# Substitutions in an antibody Fv directed at coenzyme PQQ synthesis protein D

The starting design was an antibody Fv modelled with its heavy-chain CDR-H2 along a strand of the target, coenzyme PQQ synthesis protein D from the Terrabacteria group. All structures and binding effects described here were predicted, not measured.

Target sequence: MKIKIKEGFLLRKVAGDHVVVPVGEAGKVFHGMIRLNDTGAFLWEQCRKETTKEQVLQAMAEKYEVDESVAADDLDRFLQQLRNAEILEETNE

Starting Fv: VH: EVQLVQSGAEVKKPGASVKVSCKASGYTFTDYSIHWVRQAPGQGLEWIGGINPFLEMIYYRRKFQGRVTMTADTSTSTVYMELSSLRSEDTAVYYCARVLYSAGGPRPIMAYWGQGTLVTVSS VL: DVQVTQSPSSLSASVGDRVTITCRSSQSLLRSNGKNYLSWYLHKPGKAPQLLIYDASTRASGVPDRFSGSGSGTDFTLTISSLQPEDFATYYCLQNRELPPTFGQGTKVEIK

Structure prediction before any mutation:
């Protein structure tokens, strides 16, 4: 399973906050804003380019001192929030 | 039993800020998002935004950009909404509400509601 | 933003009456999963809003059978089959298909 954040959602640091700004076609259909904490911003950057859940988990393990099962659960929750917002692309391989 | 208890009424001057609390009980706090809805006098309901306490992912209406902040304190199971640069048109009853389904996101079905907090902005 | 418009803005009714409120959306609320992203809320002065119906036609837990929702796409209806004294309130539809979620302007149901 390959995953990627849809085109047109840019992560910016604005006044110390991580804010996702919809631009272009995304800005025409997504009329709200998203704010992320530091962990959310990290996970966002891992998913900006096409990747896998396993690769993101590896990146989390390298950055954080966290149990593998907790990291997997946190990642699953993050990905589900992106699915609910319809900003996640998922492609079978 | 799911309960949301909000802080008391506030009176503010234009240009000030207000911070409304919403204390949750009866469920696993980090499993559900909490959304904020307001009603100005003589007006209908208006969605402001929502926060998922997990990772503090926040969705909000673009008109509030730069003026609204939401935070969550997992140790007290409390969500806060802060509105800054207050104007007279911000006078409203502010409600918090928990969604029906656990996964967060921008499509709330608001099942459980707080009692409301009146915020009055007058000069 | 997606606009939802309710009709009527207000009505007067007696206990036992059948009441019908409509909600019209500027865009279809039907998604490919077959669900219509439309909910109905009841709101009384001095009280919190109460969820009645979600997904256009699913009654929320604890909501009496006299409340029903119907419709698809852009046109939706809330029906109260036999109005009770506790049903005098303002009713709101909410579209939650697109961000931001948007409420209708409300329908006030008053005692005749």
């Amino acid at each position: 399973m390959k995953i990627k954040i849809k085109e047109g959602f840019l992560l910016r640091k604005v006044a110390g906050d991580h804010v996702v700004v919809p631009v272009g076609e995304a800005g025409k259909v997504f009329h709200g804003m998203i704010r992320l904490n530091d962990t959310g911003a990290f996970l966002w950057e891992q998913c900006r380019k096409e990747t896998t859940k396993e690769q993101v988990l590896q990146a989390m393990a390298e950055k954080y001192e966290v149990d593998e099962s907790v990291a997997a659960d946190d990642l699953d929750r993050f990905l589900q929030q992106l699915r609910n917002a319809e900003i996640l692309e998922e492609t079978n391989e | 039993e799911v309960q949301l208890v909000q802080s008391g009424a506030e009176v503010k001057k234009p240009g000030a800020s207000v911070k409304v609390s919403c204390k949750a009980s009866g469920y696993t706090f980090t499993d559900y998002s909490i959304h904020w809805v307001r009603q100005a006098p003589g007006q209908g309901l208006e969605w402001i935004g929502g926060i998922n306490p997990f990772l503090e992912m926040i969705y909000y209406r673009r008109k509030f950009q730069g003026r609204v902040t939401m935070t969550a304190d997992t140790s007290t199971s409390t969500v806060y909404m802060e509105l800054s640069s207050l104007r007279s048109e911000d006078t409203a009853v502010y409600y918090c509400a928990r969604v029906l389904y656990s996964a967060g996101g921008p499509r709330p079905i608001m099942a459980y509601w707080g009692q409301g907090t009146l915020v009055t902005v007058s000069s | 933003d997606v606009q939802v418009t309710q009709s009527p803005s207000s009505l007067s009714a007696s206990v036992g009456d059948r009441v019908t409120i409509t909600c019209r959306s500027s865009q279809s609320l039907l998604r490919s999963n077959g669900k219509n992203y439309l909910s109905w809320y009841l709101h009384k002065p001095g009280k919190a809003p109460q969820l009645l119906i979600y997904d256009a036609s699913t009654r929320a837990s604890g909501v009496p059978d006299r409340f029903s929702g119907s419709g698809s796409g852009t046109d939706f209806t809330l029906t109260i089959s036999s109005l009770q004294p506790e049903d005098f309130a303002t009713y709101y539809c909410l579209q939650n298909r697109e961000l931001p979620p948007t409420f209708g302007q409300g329908t006030k149901v008053e005692i005749k």

Antibody residues carry the prefix H: (heavy) or L: (light) and are numbered sequentially along each chain; target residues have no prefix.

H:I58 and H:Y60 paired backbone to backbone with strand residues R35 and M33. H:M57 and H:Y59 lay between this strand and a helix, the former against L36, F78 and Q81, the latter against I34 and A85. CDR-H3 met the helix at N84 and A85, while L:L99 rested on loop residues F30 and G32. Salt bridges joined H:D31 to R77, and both H:R107 and L:R31 to E86.

(1) The first design combined H:E56→I and H:Y59→M in CDR-H2, and predicted binding was greatly reduced. The glutamate had only grazed R35, L36 and N37, whereas the tyrosine had packed against I34 and A85. No reliable binding arrangement emerged. Loss of the aromatic ring was a plausible cause, but the two substitutions were not separated.

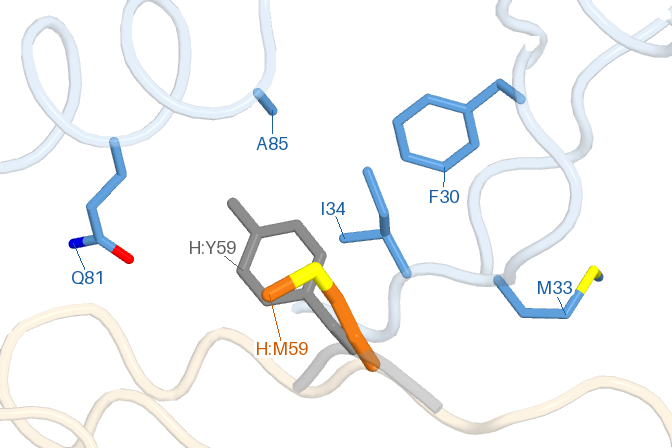
H:Y59→M laid onto the earlier pose near F30, M33, I34, Q81 and A85, with the old side chain gray, the new one orange and target residues blue. Dashes in these pictures mark polar contacts in a single prediction; the text counts only contacts that most of the models share.

(2) With H:G104→S and H:R107→N in CDR-H3, predicted binding was essentially unchanged. Both positions lost their hydrogen bonds to N84, and the neutral asparagine gave up the salt bridge to E86. New hydrogen bonds, from the H:A103 backbone to N84 and from H:N52 to Q81, may have compensated. The starting design remained the running best.

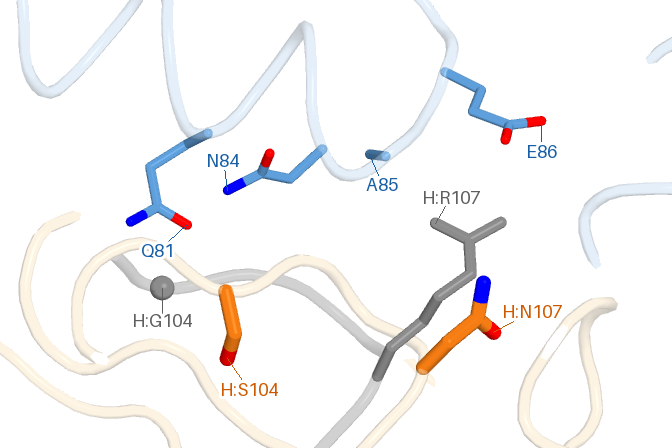
H:G104→S and H:R107→N beside Q81, N84, A85 and E86.

(3) Pairing H:A103→H in CDR-H3 with L:L99→S in CDR-L3 left predicted affinity about the same. The histidine reached R77 and bonded to N84 through its backbone. The serine kept contact with F30, lost G32 and formed a backbone hydrogen bond with H31. Against these additions, H:R62 lost its bond to F30 and H:G104 its bond to N84. Neither substitution was kept.

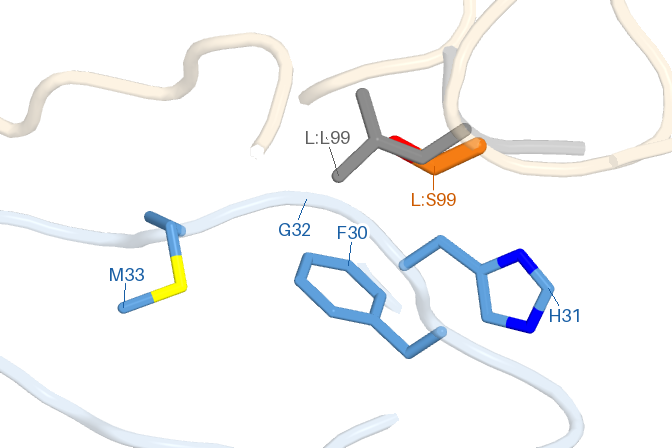
L:L99→S beside F30, H31, G32 and M33.

(4) The design carrying H:P106→S and H:R107→F underperformed in silico. The proline had rested on A85, and the arginine had engaged N84 and E86; their replacements could not be placed with confidence. Since design 2 had tolerated removal of the arginine, a more flexible CDR-H3 or a poorly accommodated phenyl ring seemed likelier explanations than the lost charge.

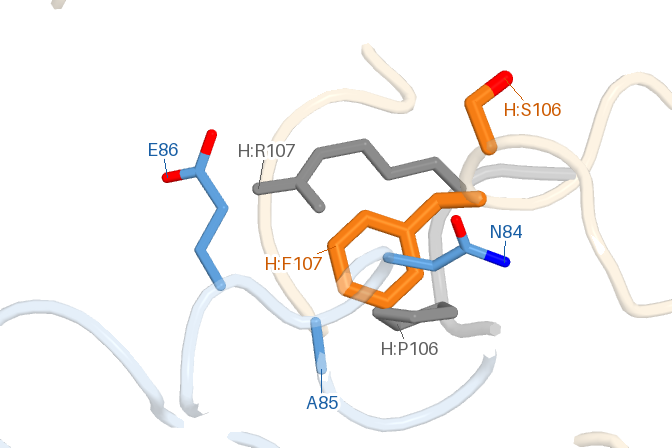
H:P106→S and H:R107→F near N84, A85 and E86.

(5) Introducing H:F54→Y and L:L99→Y lowered predicted affinity. H:Y54 retained the packing against D74 and R77 and added a hydrogen bond to D74. L:Y99 spread across F30, H31 and G32 and bonded to the M33 backbone. Other bonds also formed, but H:Y59 left A85, and H:R62 switched from the F30 backbone to that of H31. The added bulk may have disturbed neighbouring residues, although the contacts gave no clear explanation.

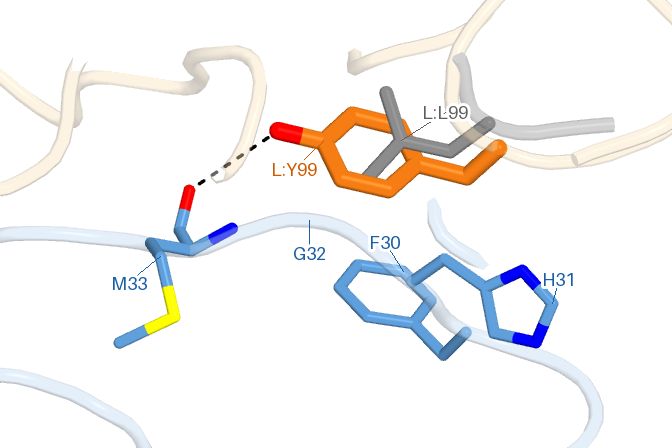
L:L99→Y beside F30, H31, G32 and M33.

(6) H:D31→R in CDR-H1, together with H:E56→V, produced a predicted loss, and no dependable model of the complex was obtained. The aspartate had formed a salt bridge with R77, so an arginine there would be expected to repel that partner. Replacing the glutamate at the edge of the interface may also have contributed.

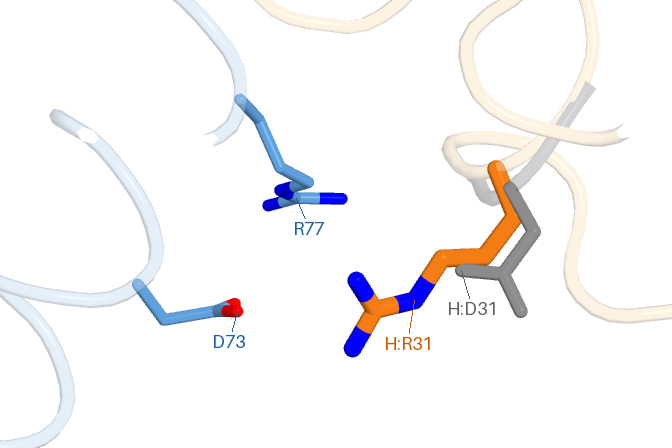
H:D31→R near D73 and R77.

(7) The single substitution L:L99→V greatly improved predicted binding and gave a new running best. Valine kept the F30 contact, released G32 and paired its backbone with H31. In addition, H:P106 now packed against F30, and L:R31 against E86. Serine had made the same backbone bond in design 3 without a net gain, suggesting that valine's compact, branched, nonpolar side chain suited this loop particularly well.

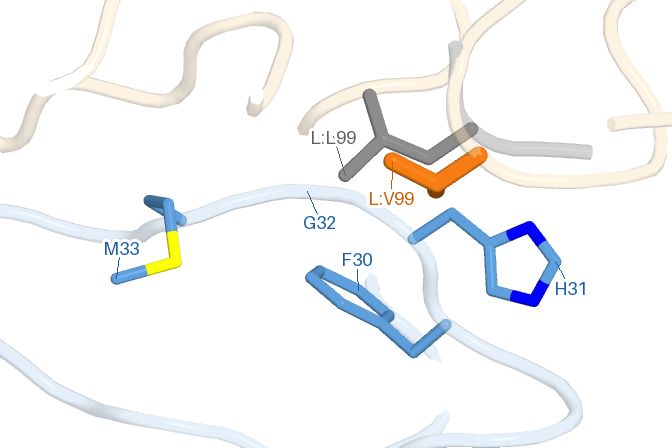
L:L99→V beside F30, H31, G32 and M33.

(8) Adding H:L55→N and H:G104→T raised predicted affinity, and both were carried forward. The asparagine preserved the backbone bond to N37 and exchanged leucine's packing against T39 and F78 for a hydrogen bond to Q81, a natural partner for an amide. The threonine only brushed N84, to which glycine had bonded, and H:R107 also lost its bond there. The amide pairing may have helped, but neither substitution was tested alone.

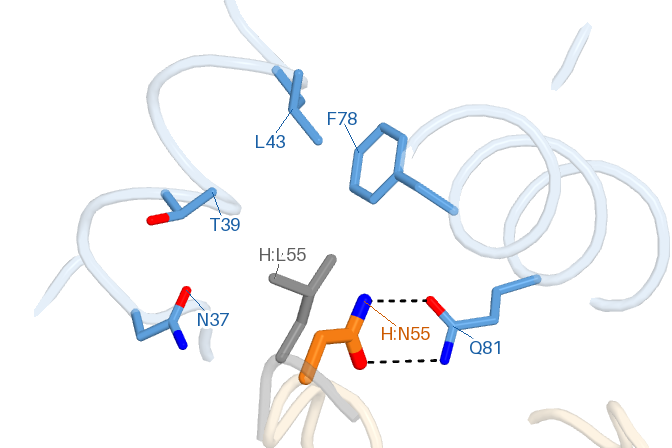
H:L55→N among N37, T39, L43, F78 and Q81.

(9) A design with H:T30→Y and H:E56→L was far inferior by the score. Both positions stayed peripheral, H:Y30 near R77 and H:L56 near R35 and N37, and packing elsewhere even increased. The contacts therefore did not explain the result. However, designs 1 and 6 had also replaced H:E56 with a hydrophobic residue, hinting that this site favored a charged or polar one.

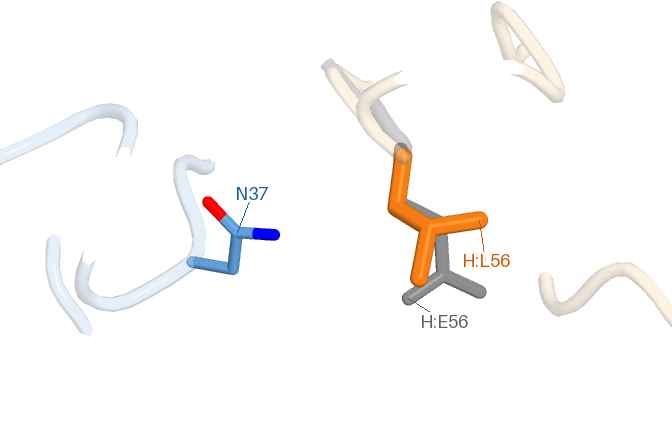
H:E56→L near N37.

(10) L:V99→N caused a large predicted loss. Like valine, asparagine touched F30 and paired with the H31 backbone, so that bond was not sufficient. Although new contacts appeared elsewhere, H:Y59 and H:P106 both lost their packing against F30, and H:V68 lost its backbone bond to R35. The polar amide probably disrupted a hydrophobic cluster around F30.

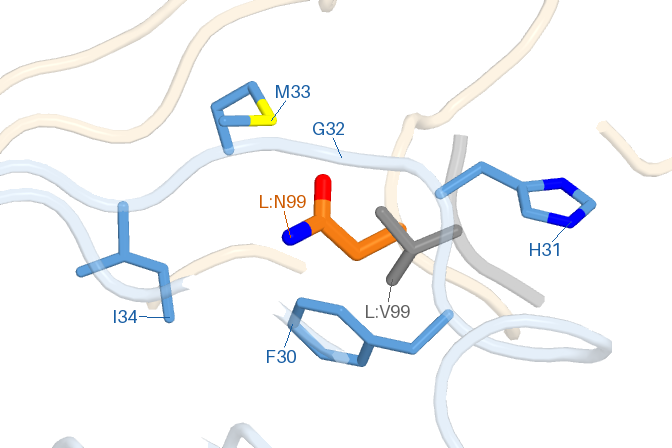
L:V99→N beside F30, H31, G32, M33 and I34.

(11) When H:N55→L was combined with H:M57→A, predicted binding was sharply reduced. The asparagine had bonded to Q81, and the methionine had reached L36, F78 and Q81; without them the Fv had no reliable placement. Leucine had been accommodated in the starting design, so suspicion fell mainly on alanine, which was presumably too short to fill the space between strand and helix.

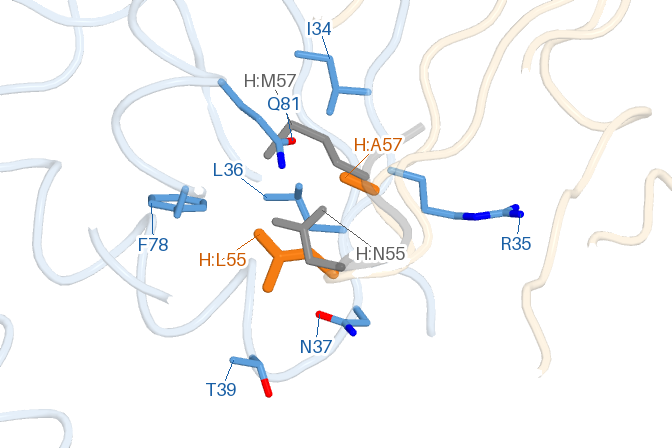
H:N55→L and H:M57→A among I34, R35, L36, N37, T39, F78 and Q81.

(12) The combination of H:T30→Q and H:I58→V underperformed the running best in silico. Glutamine, like threonine, scarcely reached R77. Valine maintained the backbone pairing with R35 but lost isoleucine's packing against it. This suggested that side-chain length mattered along the strand, though an effect of the glutamine could not be excluded.

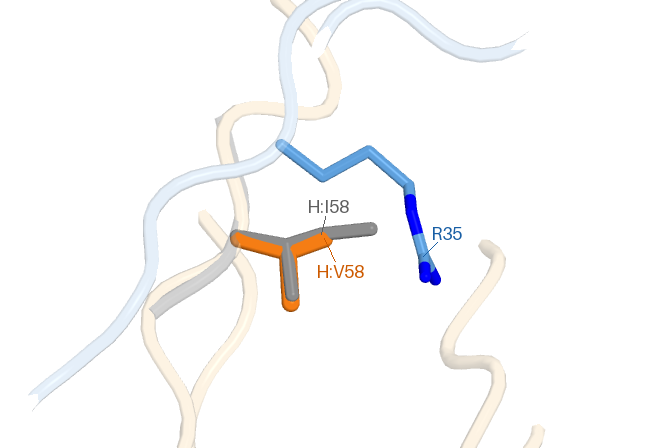
H:I58→V beside R35.

(13) H:R107→T with L:P100→S yielded a predicted gain, and this design became the running best. The arginine had contacted A85 and E86, and the proline H31; their small polar replacements merely skirted N84 and G32, respectively. H:P106 left F30 and A85, and H:A103 lost its bond to N84. Meanwhile L:V99 reached A85, and L:R31 bonded to the N84 backbone. Together the substitutions may have let the light chain settle closer to the helix.

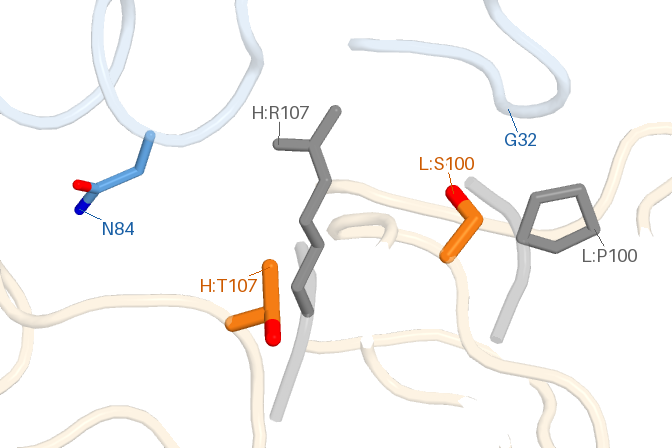
H:R107→T and L:P100→S near G32 and N84, with the old binder laid onto the new pose.

(14) After H:G105→K in CDR-H3, predicted affinity was much lower. The glycine backbone had hydrogen-bonded to N84, and the lysine variant could not be positioned reliably. Glycine permits close approach and unusual backbone angles, either of which a long, charged side chain might have prevented.

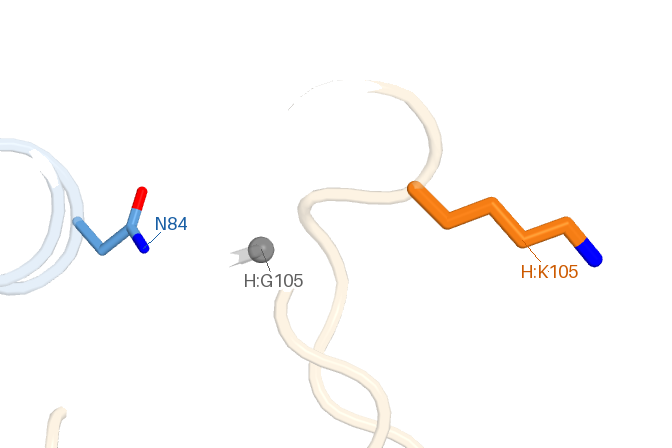
H:G105→K laid onto the earlier pose near N84.

(15) H:Y59→N on its own greatly reduced predicted binding. The tyrosine had packed against F30 and I34 while bonding to the Q81 backbone, and no convincing complex was modelled without it. Asparagine offered neither its reach nor its aromatic surface. The result also supported the idea that removing this tyrosine had contributed to the loss in design 1.

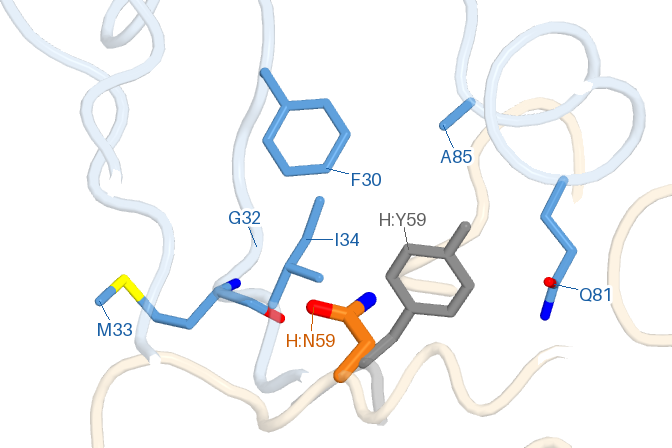
H:Y59→N laid onto the earlier pose near F30, G32, M33, I34, Q81 and A85.

Design 13 was the best overall, far superior to the start by the score and with a confidently modelled interface. It carried H:L55→N, H:G104→T, H:R107→T, L:L99→V and L:P100→S.

Final Fv: VH: EVQLVQSGAEVKKPGASVKVSCKASGYTFTDYSIHWVRQAPGQGLEWIGGINPFNEMIYYRRKFQGRVTMTADTSTSTVYMELSSLRSEDTAVYYCARVLYSATGPTPIMAYWGQGTLVTVSS VL: DVQVTQSPSSLSASVGDRVTITCRSSQSLLRSNGKNYLSWYLHKPGKAPQLLIYDASTRASGVPDRFSGSGSGTDFTLTISSLQPEDFATYYCLQNREVSPTFGQGTKVEIK

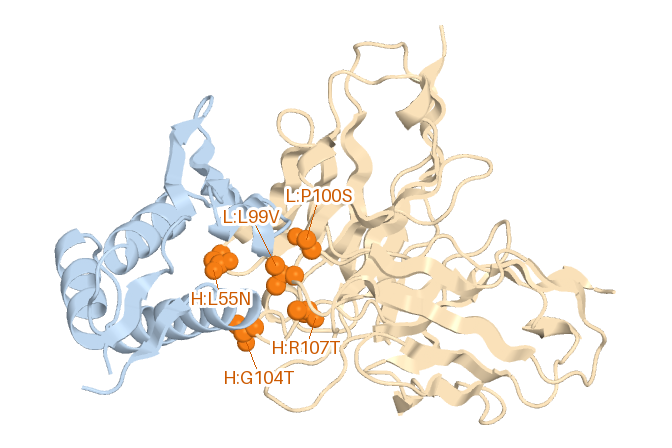
The final complex, with the target pale blue, the binder pale orange and side chains that differ from the start as orange spheres.

Against this target, the predictions favored a binder that paired with strand residues M33 and R35 through H:Y60 and H:I58, and filled the adjoining space with a long nonpolar side chain at H:57 and tyrosine at H:59. Beside F30 they favored compact, hydrophobic valine at L:99, the only gain traced to a single substitution. Polar contacts surrounded this core: H:D31 with R77, H:N55 with Q81, the H:T104 and H:G105 backbones with N84, L:E98 with H31, and L:R31 and L:R97 with E86. Small polar residues at H:107 and L:100 were favored as a pair.

The clearest choices to avoid, by these predictions, were asparagine at H:59 or L:99 and lysine at H:105. Paired substitutions argued less firmly against shortening H:M57 or H:I58, reversing the charge of H:D31, making H:56 hydrophobic, or placing aromatic rings at H:107 or L:99.